# Designing a Minibinder for a Takeout-like Protein

The target was the protein takeout-like protein from Tenebrionidae.

Target sequence: MKRFILFLCFAFCENAKLPPNFQKCNRNQADLKECVLKAAQNGISQLTRAYDKINIPNLEPFEVPEVIVGQGSGTVAVDQNFKNCKFSGFYKMKLEQFEFDFDKKILHILGTFPDITKKCDYELDGKVLLLPIKGTGKSTVVLENLVADVVFPFEEY

Starting binder: MEELRIRIEQELNLTTDLTPEQIAEITMRIHVPPINFKDSKKVRADMTIFYEGKEYKFDDELSDQ

All structures and binding outcomes here were predicted by computer, not measured in the laboratory.

## 1. L4Y and S40Q

Binder Leu4, in the first strand, rested against target Leu146, while loop residue Ser40 had no lasting contact. Compared with the starting sequence, L4Y and S40Q were predicted to give a better binder. Tyr4 touched target Leu143 and Leu146, and Gln40 reached Val147 and hydrogen-bonded to the Asn145 backbone. Either larger side chain may have helped. This variant became the parent sequence.

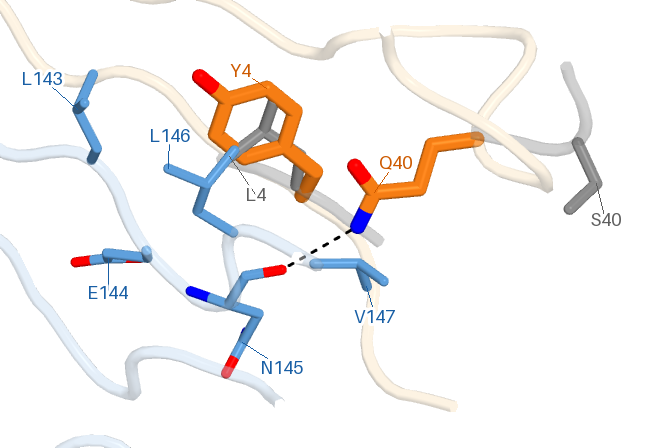
L4Y and S40Q beside target Leu143 to Val147, with old side chains gray, new ones orange and target residues blue. Here and below, any dashes link polar atoms that lie close in one sampled model; the text goes by what most predictions agree on, which may be fewer bonds.

## 2. I30A

Ile30, in the binder's helix, contacted target Gln80 and Phe82. The modelled interface after I30A was plausibly more stable. Ala30 kept both contacts and added Val69, while the backbone of binder Ile26 gained a hydrogen bond to Gln80. The smaller side chain probably let the helix settle closer. The mutation was retained.

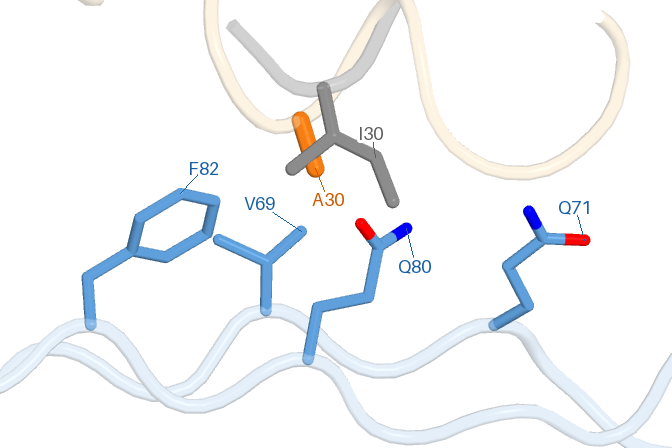
I30A with target Val69, Gln71, Gln80 and Phe82.

## 3. R7M

Binder strand residue Arg7 paired with the backbone of target Val142 and formed a salt bridge with Glu144. The R7M variant was predicted to bind much more loosely than the parent sequence. Met7 preserved the backbone pairing and touched both residues, but losing the charge pair was the likely cost. Arg7 stayed.

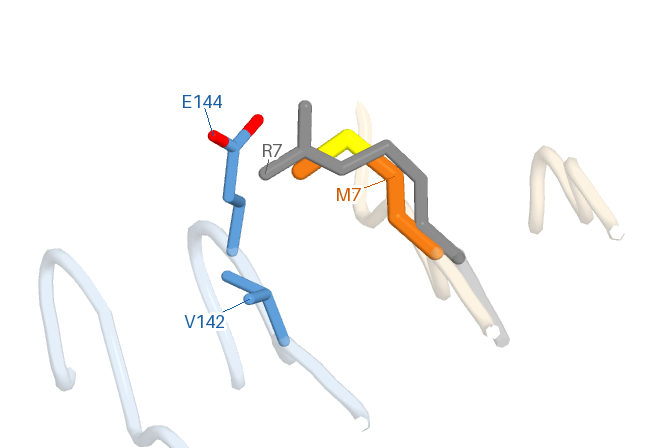
R7M with target Val142 and Glu144.

## 4. R7F, T16A and L18I

This variant changed Arg7, the partner of target Glu144, and two binder loop residues: Thr16, against target Ile133, and Leu18, against Val128, Leu131 and Ile133. Predicted affinity fell sharply. The binder shifted, Phe7 could form no salt bridge, and Ile18 missed Leu131, although Ala16 still touched Ile133. The missing charge again seemed a likely contributor, and none of the mutations was kept.

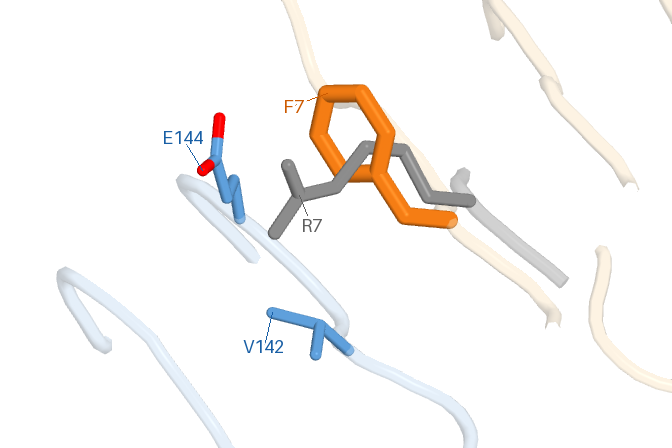
R7F with target Val142 and Glu144.

## 5. Y4L, Q10H and T27S

Binder Tyr4 contacted target Glu144 and Leu146 and hydrogen-bonded to the Glu144 backbone. Strand residue Gln10 grazed target Tyr122 and Lys138, and helix residue Thr27 met Gln80 and Leu124. Together, the mutations were predicted to improve on the parent sequence.

Leu4 lay against target Leu143 and Leu146, His10 rested on Tyr122, and Ser27 only brushed Gln80 and Tyr122. Binder Arg5 also regained backbone pairing with Glu144. That pairing or the ring contact at His10 may have helped, but no mutation was tested alone. All three were carried forward.

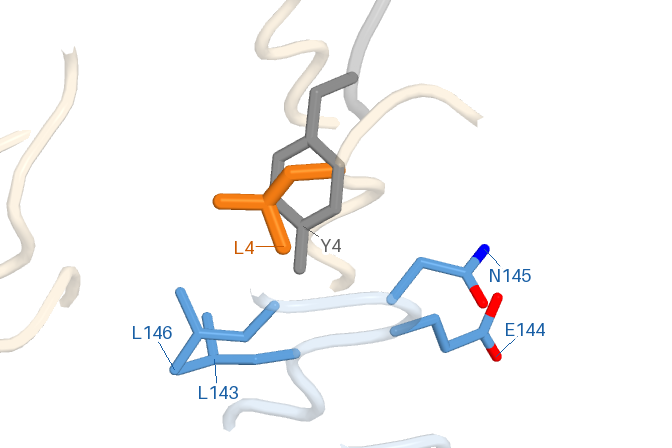
Y4L with target Leu143, Glu144, Asn145 and Leu146.

## 6. S27F

Binder Ser27 lay at the edge of contact with target Gln80 and Tyr122. After S27F, the modelled interface was plausibly far less stable. Phe27 reached Tyr122, but binder Ile26 lost its hydrogen bond to Gln80, and Ala30 left Val69 and Gln80. The bulky ring probably propped the helix away from the target. Serine was kept.

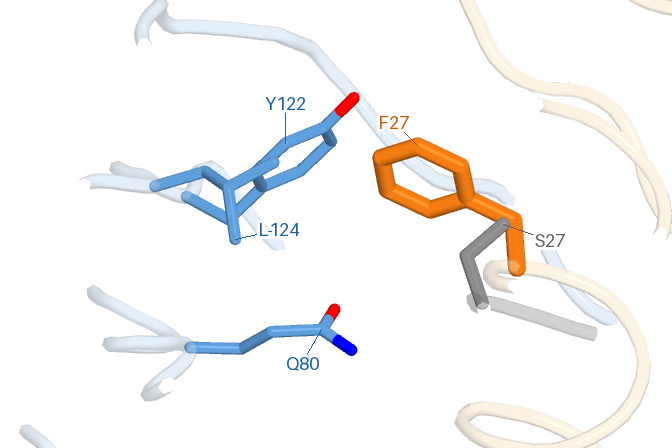
S27F with target Gln80, Tyr122 and Leu124.

## 7. E9I, A30I and Q40K

Binder Glu9 paired with the backbone of target Thr140, Ala30 sat against Val69, Gln80 and Phe82, and Gln40 touched Val147 and hydrogen-bonded to its backbone. The variant was predicted to bind much more loosely than the parent sequence.

Ile9 kept the pairing, but Ile30 traded Val69 and Phe82 for Gln71, and Lys40 found no stable partner. Helix crowding, the lost loop contact or the removal of Glu9 could each have contributed. The variant was discarded.

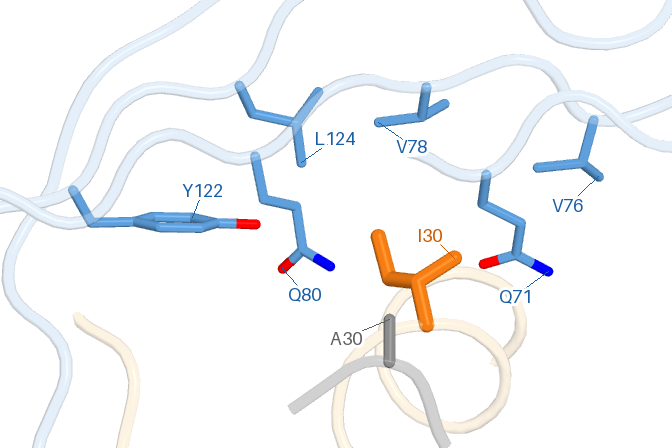
A30I with target Gln71, Val76, Val78, Gln80, Tyr122 and Leu124, the parent binder superimposed on the new pose.

## 8. E9P and P33S

Binder Glu9 hydrogen-bonded to target Thr140 through its backbone, and loop residue Pro33 nestled against Phe87 and Leu143. With these mutations, predicted affinity dropped steeply, and the binder could not be placed reliably. Proline lacks the amide hydrogen used in strand pairing, and serine is a poor match for a hydrophobic patch, so either could have been responsible. Neither was kept.

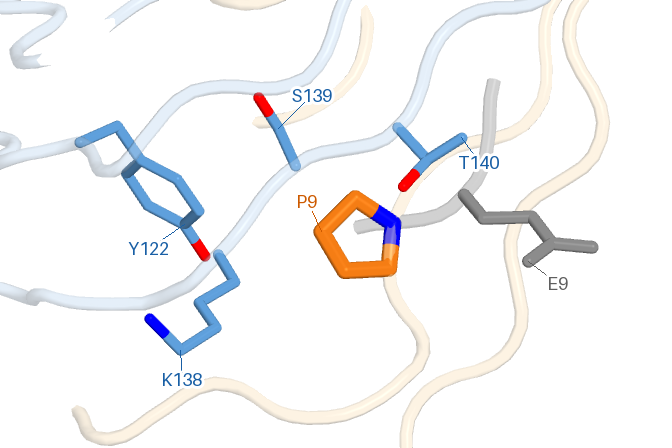
E9P with target Tyr122, Lys138, Ser139 and Thr140.

## 9. I8L, K38A and D39R

Binder strand residue Ile8 touched target Val141. In the binder's loop, Lys38 skimmed target Asp149, while Asp39 contacted Val147 and Asp149 and hydrogen-bonded to the latter's backbone. The mutations were predicted to leave a far poorer binder, with no dependable binding geometry. Reversing the charge at position 39 may have disrupted the loop, but the individual effects could not be separated. The parent sequence stood.

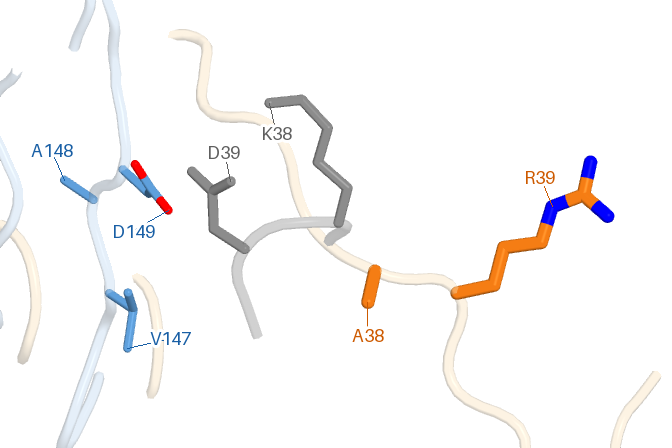
D39R and K38A with target Val147, Ala148 and Asp149, the variant superimposed on the parent's pose.

## 10. L14V and A30L

Binder strand residue Leu14 lay against target Ile133, and Ala30 against Val69, Gln80 and Phe82. The predicted interface after these mutations was plausibly much less stable. Val14 touched Lys134 and Gly135 instead, Leu30 retained only Gln80, and binder Ile26 lost its hydrogen bond. This was consistent with limited room at position 30, though L14V may also have mattered. Both were dropped.

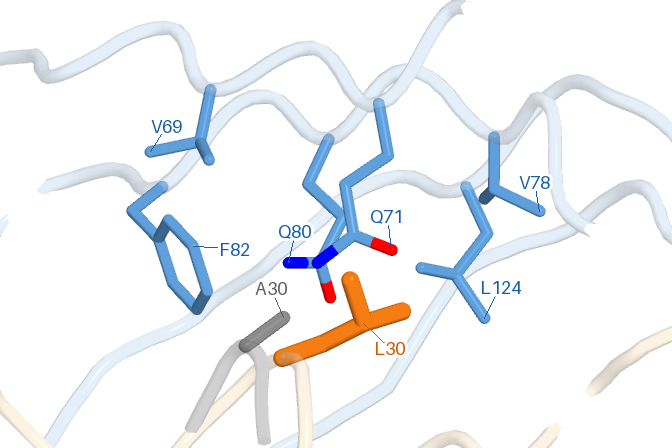
A30L with target Val69, Gln71, Val78, Gln80, Phe82 and Leu124.

## 11. N13K and H31Q

Binder Asn13 paired with the backbone of target Thr136. Helix residue His31 contacted target Phe82, Tyr122 and Ser139, hydrogen-bonding to Ser139 and, through the backbone, to Lys118. The variant was expected to bind far more loosely than the parent sequence. The hydrogen bonds at both positions survived, but Gln31 no longer fitted against Tyr122 or Ser139, suggesting that the histidine ring mattered. Neither mutation was retained.

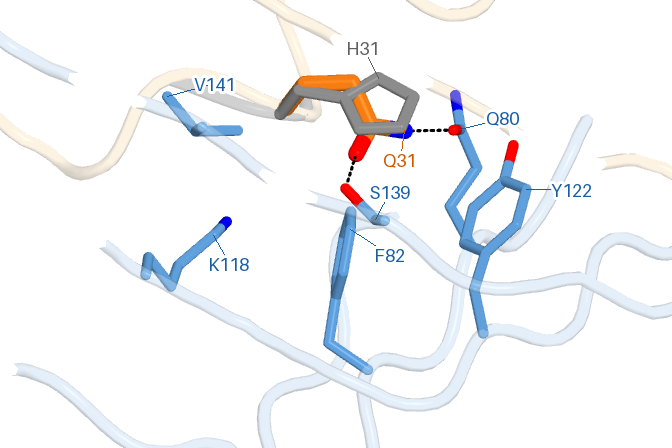
H31Q with target Gln80, Phe82, Lys118, Tyr122, Ser139 and Val141.

## 12. L14F

Binder Leu14 made a hydrophobic contact with target Ile133. With L14F, predicted affinity fell substantially. Phe14 lay against Leu124, Gly135 and Thr136 instead, and binder Ala30 lost Gln80. Both valine and phenylalanine had now missed Ile133, suggesting that leucine's shape suited this site. Leu14 stayed.

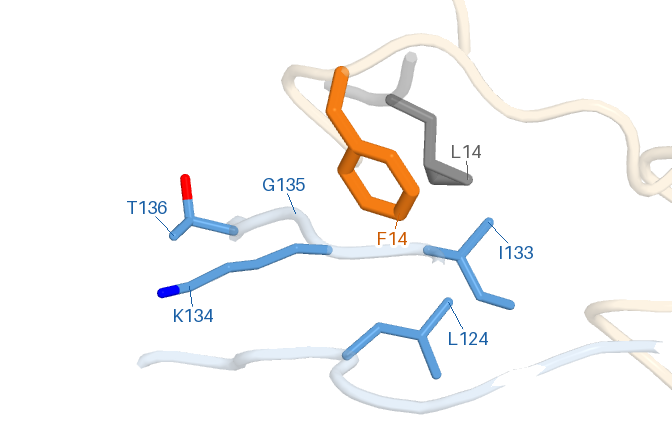
L14F with target Leu124 and Ile133 to Thr136.

## 13. R7V, N13L and H31T

In the parent sequence, Arg7 formed the salt bridge to target Glu144, Asn13 paired with Thr136, and His31 met Phe82, Tyr122 and Ser139. The mutations were predicted to give a much poorer binder.

Val7 and Leu13 kept their backbone pairing, but Thr31 exchanged those three partners for Val141. Binder Arg5 took over the salt bridge, apparently without compensating for the losses at positions 7 and 31. The variant was set aside.

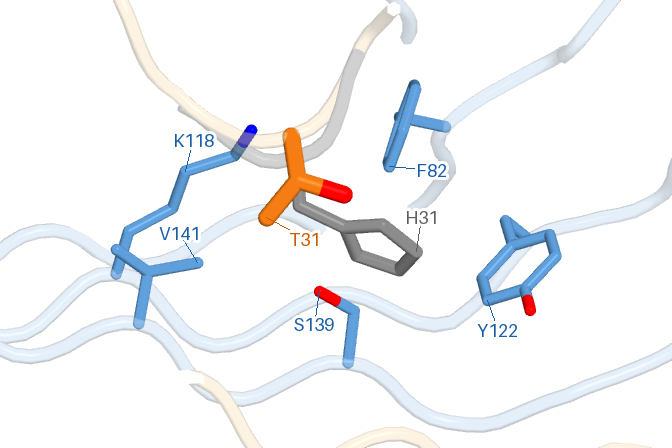
H31T with target Phe82, Lys118, Tyr122, Ser139 and Val141.

## 14. R7L

Binder Arg7 linked to target Val142 by its backbone and to Glu144 by its charge. After R7L, the predicted interface was plausibly far less stable, and its geometry was uncertain. As with the other uncharged replacements, losing the salt bridge was the likely cause. Arginine was retained.

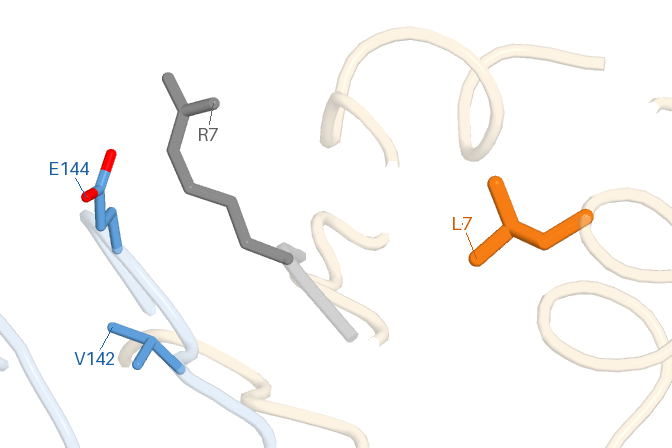
R7L with target Val142 and Glu144, the variant superimposed on the parent's pose.

## 15. H31Q

Binder His31, lying against target Phe82, Tyr122 and Ser139, was now mutated alone. The variant was predicted to bind more loosely than the parent sequence. Gln31 kept Phe82 and the hydrogen bonds but lost the close fit to Tyr122 and Ser139, probably for want of a ring. The decline was smaller than in variant 11, suggesting that N13K had added a cost its contacts did not reveal. His31 stayed.

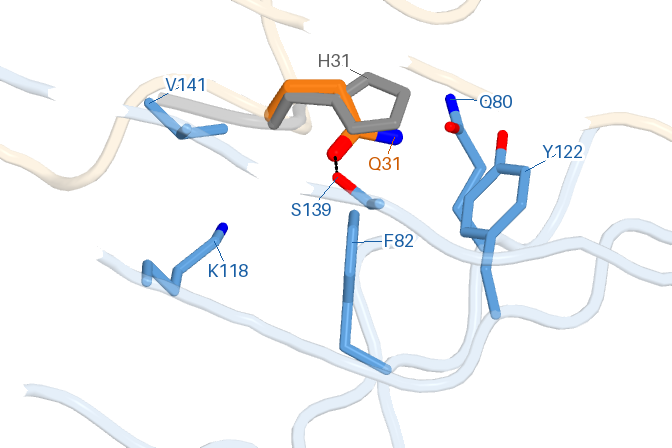
H31Q alone, with target Gln80, Phe82, Lys118, Tyr122, Ser139 and Val141.

## 16. E2Q, R5K and T16M

Binder Glu2, near the N-terminus, hydrogen-bonded to target Asn145, Arg5 paired with the Glu144 backbone, and Thr16 touched Ile133. With these mutations, predicted affinity fell markedly. Gln2 touched Asn145 without the hydrogen bond, while Lys5 kept its pairing. Met16 added target Val128 as binder Leu18 lost it, perhaps through competition for space. No single cause could be assigned, and the variant was discarded.

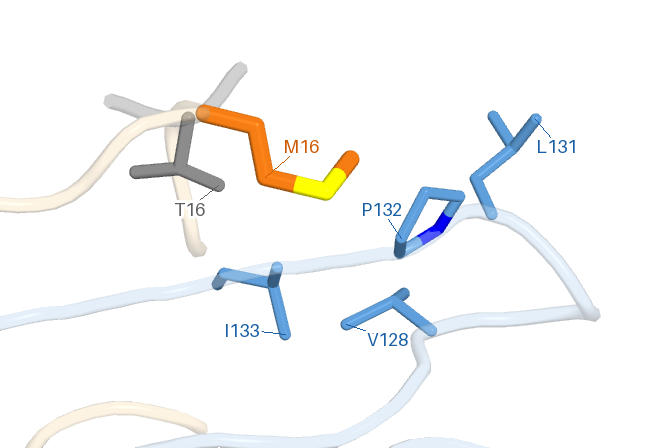
T16M with target Val128, Leu131, Pro132 and Ile133.

## 17. E9A

Binder Glu9 engaged target Thr140 through backbone pairing. E9A was predicted to leave a far poorer binder than the parent sequence. The binder adopted a different pose, in which Ala9 had no lasting target contact. Because alanine can make the same backbone bonds, the original contacts did not explain the result. Glu9 was kept.

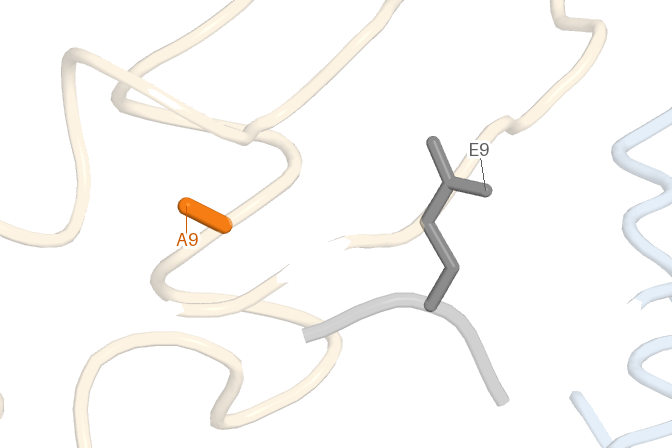
E9A, with the parent binder superimposed on the new pose and no target residue near enough to draw.

## What the Predictions Favored

Variant 5 was the best overall. It differed from the start by Q10H, T27S, I30A and S40Q, and was predicted to bind far better, with a confidently modelled interface.

Final binder: MEELRIRIEHELNLTTDLTPEQIAEISMRAHVPPINFKDQKKVRADMTIFYEGKEYKFDDELSDQ

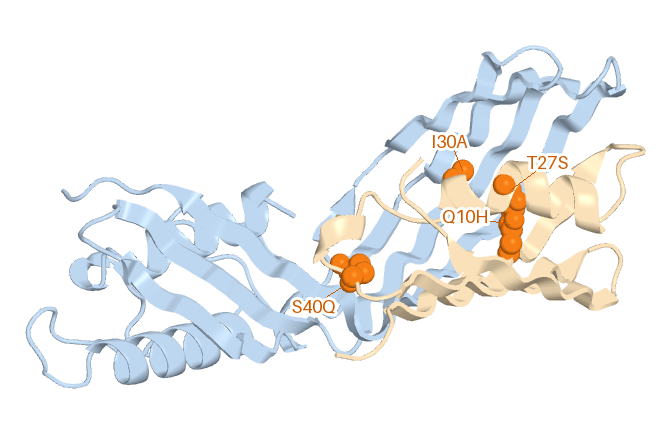
The final complex, with the target pale blue, the binder pale orange and side chains that differ from the start as orange spheres.

The predictions favored a binder strand whose odd-numbered residues, from 5 to 15, paired with the target backbone from Glu144 to Lys134. Between them, Leu4, Ile6, Ile8, His10, Leu12 and Leu14 covered a largely hydrophobic surface formed by target Leu146, Leu143, Val141, Tyr122 and Ile133. Position 7 favored a positive charge, arginine, opposite target Glu144.

In the binder's helix, the predictions favored small residues at positions 27 and 30, near target Gln80, and histidine at 31 against Phe82, Tyr122 and Ser139. In the following loop, Pro33 covered target Phe87 and Leu143, while polar Asp39 and Gln40 bonded to the backbone of Asp149 and Val147, although these three binder positions were never tested individually.

The changes to avoid, according to the predictions, were uncharged residues at binder position 7, bulk at 27 or 30, and replacement of Leu14, His31 or Glu9, even though the last showed only a backbone contact.